The target is a bacterial radical SAM core domain-containing protein.

Target sequence: MQPDFVHALFKGAKDAGLHTTLDTSGFLGYKASDELLENVDLVLLDIKSFNPVTYQKVTGVNLNPTLEFADRLDSMGKDVWIRFVLVPGLTDAESNIDGLASFVSTLGNVAKVEILPFHKMGESKYKELDMEYLLVDTPEPTTEEVERARSIFARYGVKAI

Starting minibinder: RRRTTVIVTEVGPQVYDFDPPPLSDGEFEELPLPGQDLLRIAVEIGDLPLEVFVPGPVDPEIRAEFRRDVALVRRIARAAWEEANR

The two are predicted to dock like this:
């Protein structure tokens, strides 16, 4: 992250009367100052998994910074949309989704939770760069699988779409 | 008068690539903005240099207002970049 550039960009945008949105995994959220975040109207927070072992496997980094950033945004009253990509065989374990739903239910600043079905959007880019795409054999989730995940959030009173 | 949102996407660390897609039109319309036509300007930051991605409106009148907002954001981003790298 380049926090000085992002801060100046958001400040300039706010000074011009524009809405500002930060779309992030929150892993480097500690590099975003309170002053930077004062110029952010909405955060889109991508949480790839709530299971810390799975999170490390799919990102190569620890989950805790992302959860700490979510808690910090809550303490600041910053509006947040949570985005969770449902990936069969990786993020779809019921205990993972249940844990995420429980965690999100403790936050007072979450206006929306999106359960996004996995699509192979990056595969062609990997082929053009002669890189291995690790999800080549991973299916997309069914509508029923996505709806089951939404129902888990609903049990905690969390609207997930 | 139109409201524009500037979206900065931070490309995070990943071993498995399954990032969320960009906001859909329906999701964009849910942003907490005044009830006017919404325009979006997306800025992705991961590998420099900075790029500004915007969907173009079809209506010529809306397109002119949109072009002004894009030009404004490009000026702001250029100035912010130069300031941050001095």

Structures and outcomes alike are computed rather than measured, with each effect drawn from comparing predicted interfaces.

## Candidate 1: An added hydroxyl

The starting binder is the first template, meaning the best design so far. What happens when we edit its Arg3 to Pro, Asp17 to Glu, Phe18 to Tyr and Val43 to Ile?

Prediction: Binding is about unchanged, and the template stays. Tyr18 keeps phenylalanine's largely hydrophobic pocket, including target Val58, Val85 and Phe118, and adds a hydrogen bond to the backbone of target Lys48. Losses may offset this: position 17 gives up a backbone hydrogen bond to target Tyr133, and position 43 leaves target Leu9.

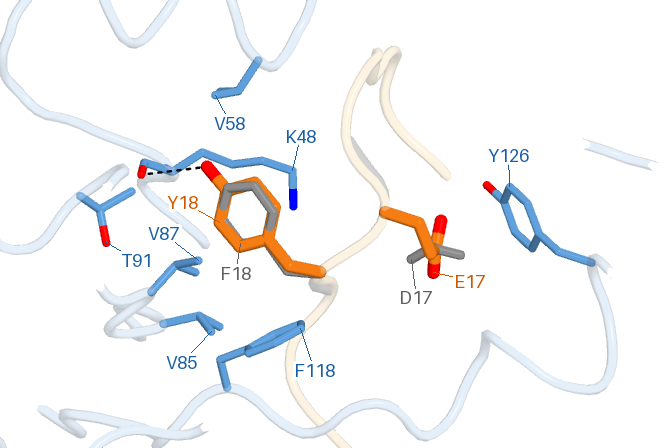
Phe18 to Tyr and Asp17 to Glu, with old side chains gray, new ones orange, and target residues including Lys48, Phe118 and Tyr126 blue. Here and below, any dashes link polar atoms that lie close in one sampled model; only those that persist from model to model count as bonds in the text.

## Candidate 2: Proline at position 15

How does the binder respond to editing Val15 to Pro?

Prediction: The candidate comes out level, so the edit is dropped. Proline has no amide hydrogen, and this loop position loses its backbone hydrogen bond and packing with target Val58 while still touching Thr59. Those Val58 contacts appear dispensable.

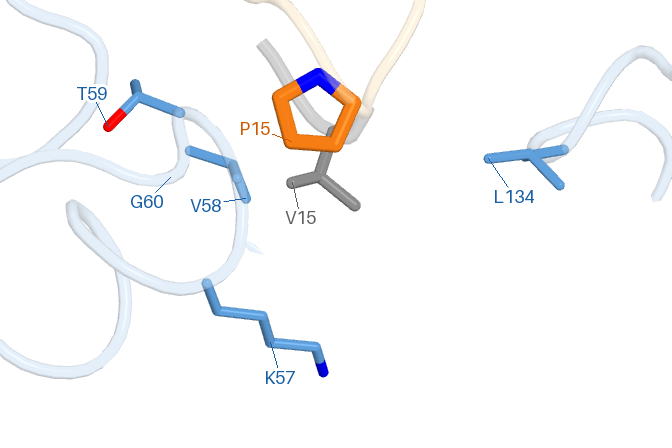
Val15 to Pro beside target Val58 and Thr59.

## Candidate 3: Charges in strand and helix

What follows from editing binder Ile7 to Arg, Ala77 to Val and Ala80 to Glu?

Prediction: The set is expected to impair binding. Arg7 keeps the contact with target Thr21 and reaches Asp23. Val77 settles against target Leu9, which position 80 no longer touches. A carboxylate beside nonpolar target Phe5 and Ala8 may be costly, though no edit is isolated.

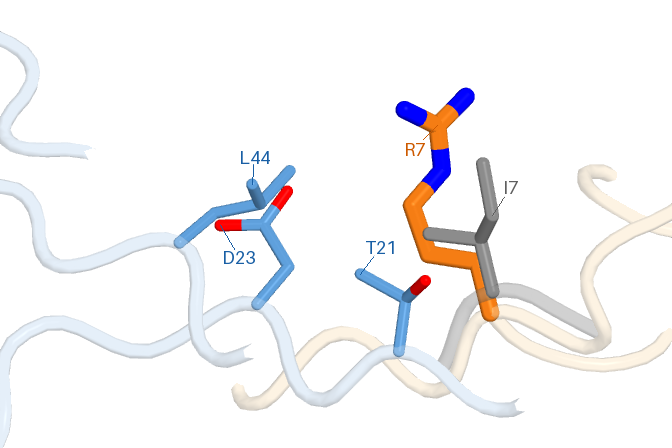
Ile7 to Arg near target Thr21, Asp23 and Leu44.

## Candidate 4: Loop, strand and helix

Suppose we edit binder Pro20 to Leu, Leu23 to Glu, Glu30 to Gln and Ala80 to Tyr. How does it fare?

Prediction: It comes out behind. Pro20 nestles among target Asp46, Arg83, Val85 and Leu116, whereas Leu20 meets only His119. Glu23 gives up leucine's hydrophobic contacts with target Leu44 and Trp81, Gln30 loses the salt bridge to target Lys112, and Tyr80 misses target Leu9. Any of these could contribute.

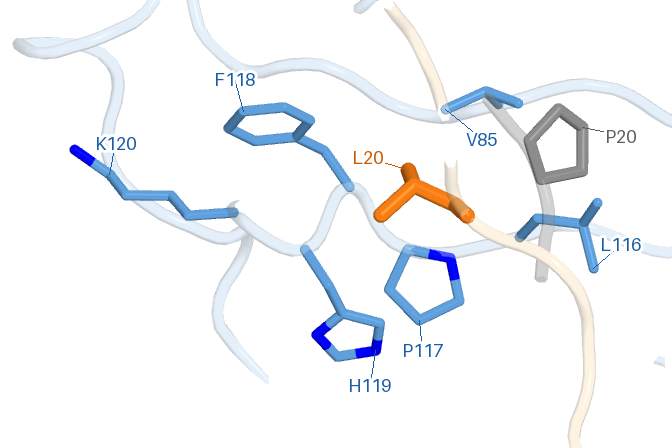
Pro20 to Leu near target Val85, Leu116 and His119, with the old binder laid onto the new pose.

## Candidate 5: Proline at position 23

What about editing only binder Leu23 to Pro?

Prediction: Modelled binding holds steady, and the template is retained. Pro23 still touches target Leu44 but leaves Trp81. Binder Glu27 and Phe28 now lie against that tryptophan, perhaps compensating.

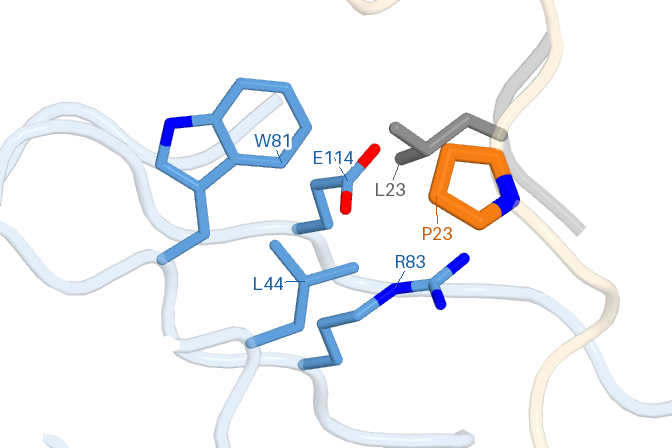
Leu23 to Pro beside target Leu44 and Trp81.

## Candidate 6: Changing polarity

Where do the binder edits Val8 to Asn, Pro13 to Thr and Ala84 to Ile lead?

Prediction: Together they are predicted to impair binding. Val8 rests against target Val6 and Phe10 and pairs with the backbone of Thr21 and Asp23. Asn8 engages only Asp23, suggesting that a polar amide suits this hydrophobic site poorly. Thr13 also loosens proline's hold on target Phe27 and Val61, while Ile84 keeps alanine's partners.

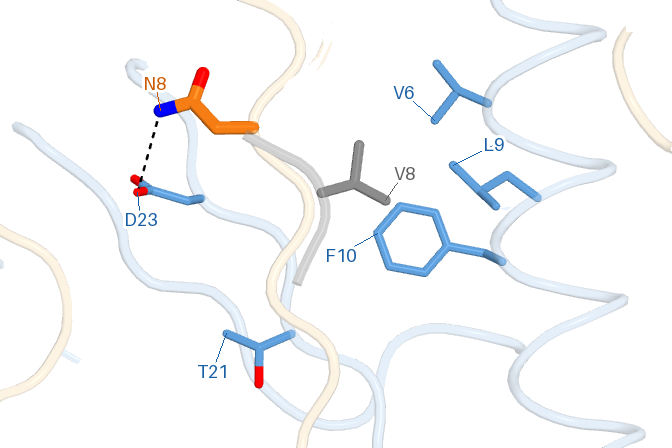
Val8 to Asn among target Val6, Phe10, Thr21 and Asp23.

## Candidate 7: Tyrosines and a glycine

What is the effect of editing binder Glu30 to Tyr, Val73 to Tyr and Ala80 to Gly?

Prediction: The candidate falls far behind. It cannot be placed reliably on the target, so its contacts are unknown. Tyr30 cannot make the salt bridge to target Lys112, and Tyr73 adds bulk near target Leu18. Gly80 removes a methyl group from target Phe5, Ala8 and Leu9 and may destabilize the binder's helix.

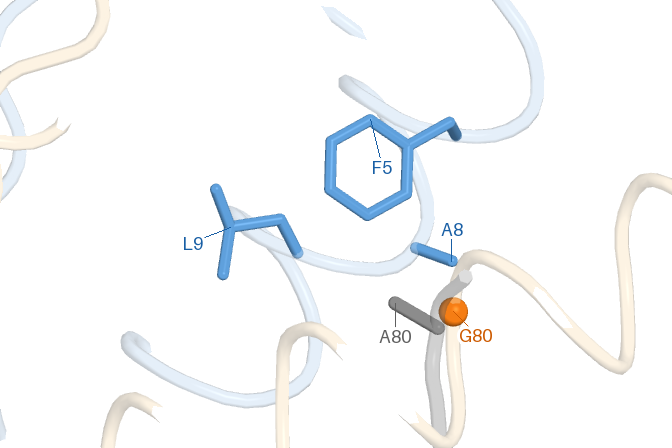
Ala80 to Gly with target Phe5, Ala8 and Leu9.

## Candidate 8: Alanines in the strand

How do the binder edits Val6 to Ala, Val8 to Ala and Pro20 to Val play out?

Prediction: They are expected to impair binding severely, and again no trustworthy pose emerges. In the template, the valines cover target Ala13, Leu18, Val6 and Phe10. Alanine buries less surface and favors strands less, a plausible cause, although losing the rigid Pro20 may matter too.

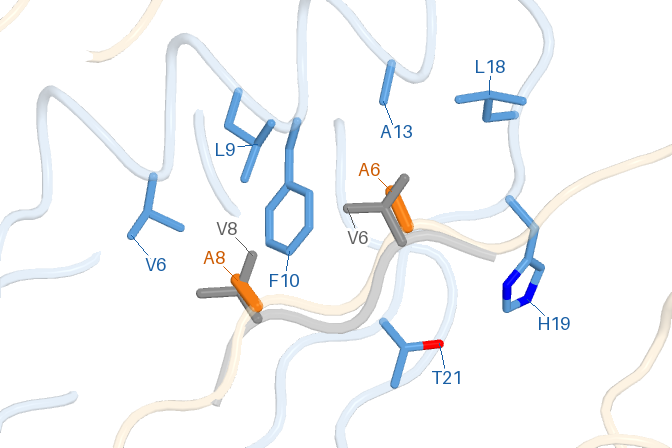
Binder Val6 to Ala and Val8 to Ala near target Phe10, Ala13 and Leu18.

## Candidate 9: Hydrophobic loop residues

What happens on editing binder Leu39 to Asp, Val43 to Thr and Ile45 to Pro?

Prediction: The set is predicted to improve binding, and all three edits enter the template. None of the new residues steadily touches the target, so the contacts of Val43 with target Leu9 and Ile45 with target Phe5 disappear. The pose shifts, bringing binder Val6 onto target Leu9 and binder Arg2 onto target Leu18. The benefit seems indirect.

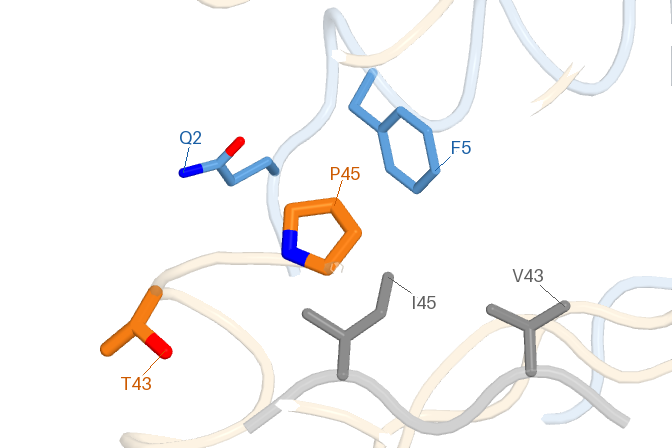
Ile45 to Pro and Val43 to Thr near target Gln2 and Phe5, with the old binder laid onto the new pose.

## Candidate 10: Proline at position 17

On this new template, what does editing Asp17 to Pro do?

Prediction: It makes little difference and is set aside. Although the pose shifts, neither aspartate nor proline holds a lasting target contact here, which fits the neutral result.

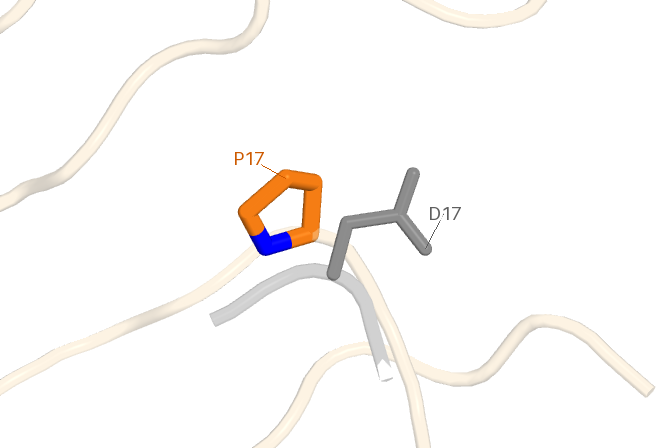
Asp17 to Pro, with no target residue close enough to draw.

## Candidate 11: Leucine at position 10

How does editing binder Glu10 to Leu compare?

Prediction: This candidate comes out behind. Leucine lies against target Leu22 and Thr24 and pairs with the backbone of Asp23, but cannot reproduce glutamate's side-chain hydrogen bonds to Thr24 and Ser25. This hydroxyl-bearing patch seems to prefer a polar partner that can reach it.

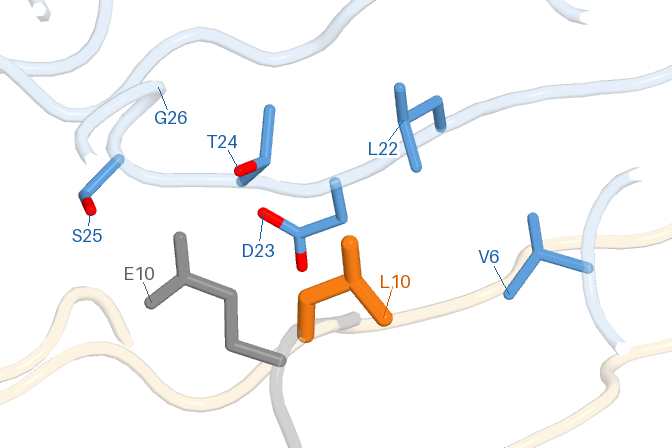
Glu10 to Leu beside target Leu22, Thr24 and Ser25.

## Candidate 12: An isomer at position 7

What comes of editing binder Ile7 to Leu?

Prediction: The edit is predicted to improve binding greatly, and it joins the template. Both isomers touch target Thr21, so that contact does not explain the gain. Different branching may let the strand settle differently: the pose shifts, binder Thr5 and Glu10 gain hydrogen bonds to the target backbone at Thr21 and Asp23, and binder Pro13 regains target Phe27.

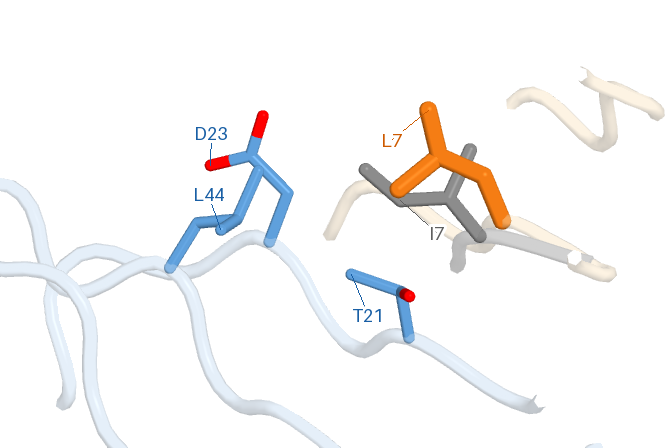
Ile7 to Leu near target Thr21, Asp23 and Leu44.

## Candidate 13: Position 17 with Leu7

With Leu7 in the binder, what does Asp17 to Pro do now?

Prediction: It comes out far behind. In this template Asp17 makes a hydrogen bond to target Tyr126, whereas Pro17 finds no stable partner. The pose moves, and binder Thr5 loses its bonds to the target backbone at His19 and Thr21. An edit's effect can depend on the surrounding design.

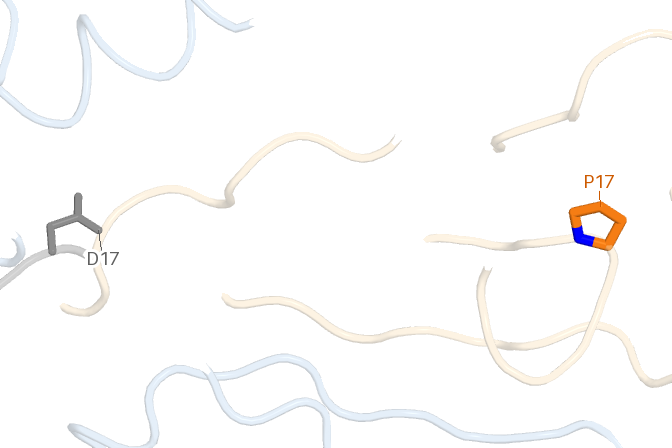
Asp17 to Pro, with the old binder laid onto the new pose and no target residue near enough to draw.

## Candidate 14: A shorter acid

What if we edit binder Glu10 to Asp, Gln14 to Val, Leu72 to Val and Glu83 to Leu?

Prediction: Computed binding is sharply impaired. Asp10 keeps the charge but only grazes target Asp23 and Thr24, losing glutamate's hydrogen bonds to both. Shorter reach is a likely cause, since the other edited positions hardly meet the target, but their effects cannot be separated.

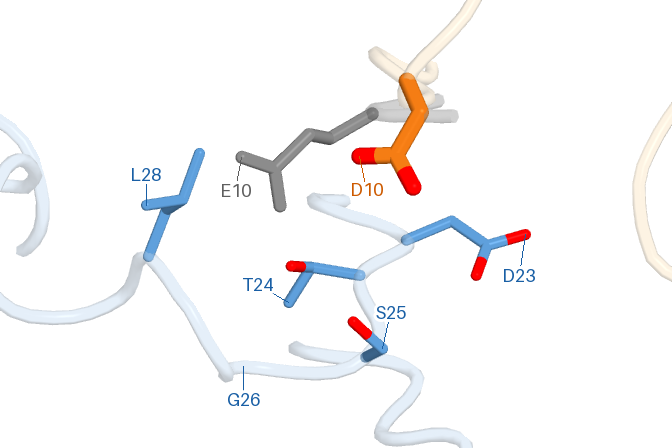
Glu10 to Asp beside target Asp23, Thr24 and Ser25.

## Candidate 15: Positions 7 and 17 together

How does the binder fare with Leu7 to Ile, Asp17 to Pro, Phe28 to His and Pro49 to Val?

Prediction: It comes out ahead, and all four edits are kept. Pro17 now sits against target Tyr126, Tyr133 and Leu135, a good setting for its nonpolar ring, while Ile7 still touches target Thr21. Positions 28 and 49 have no steady target contact before or after. Yet they alone distinguish this sequence from candidate 10, so one or both may help indirectly.

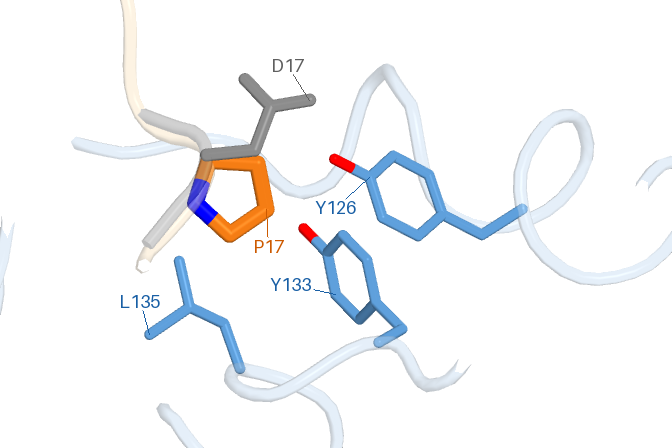
Asp17 to Pro with target Tyr126, Tyr133 and Leu135.

## What the target wants

Candidate 15 is the overall best, far ahead of the start in the prediction. It carries Asp17 to Pro, Phe28 to His, Leu39 to Asp, Val43 to Thr, Ile45 to Pro and Pro49 to Val.

Final sequence: RRRTTVIVTEVGPQVYPFDPPPLSDGEHEELPLPGQDLDRIATEPGDLVLEVFVPGPVDPEIRAEFRRDVALVRRIARAAWEEANR

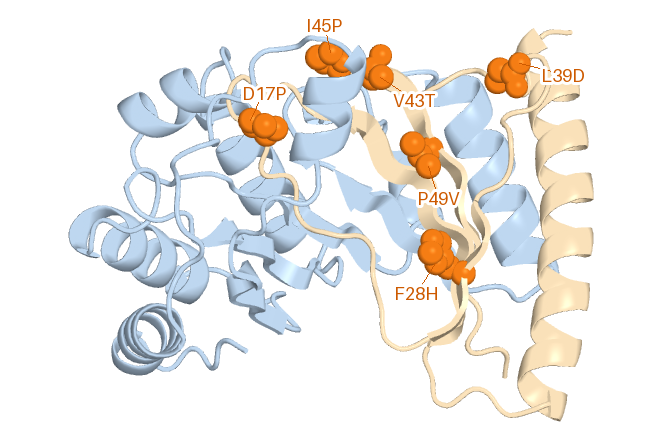
The final complex, with the target pale blue, the binder pale orange and side chains that differ from the start as orange spheres.

The predictions favor a binder whose residues 4 to 10 pair with the target strand from His19 to Asp23. Binder Val6 and Val8 supply hydrophobic packing, and Glu10 has the length and polarity to bond with target Thr24. Position 7 takes leucine or isoleucine, depending on context.

In the binder's following loop, they favor an aromatic residue at 18 for the pocket around target Val85 and Phe118, and the leading designs keep Pro13, Tyr16, Pro20 and a nonpolar residue at 23. Pro17 appears useful when the pose seats it against the target's tyrosines. On the binder's helix, small Ala80 fits against target Phe5, Ala8 and Leu9.

The predictions argue against leucine at binder position 10. Less certainly, because these edits come in groups, they disfavor shortening Glu10, shrinking the strand valines, making position 8 polar, and replacing Pro20 or Ala80.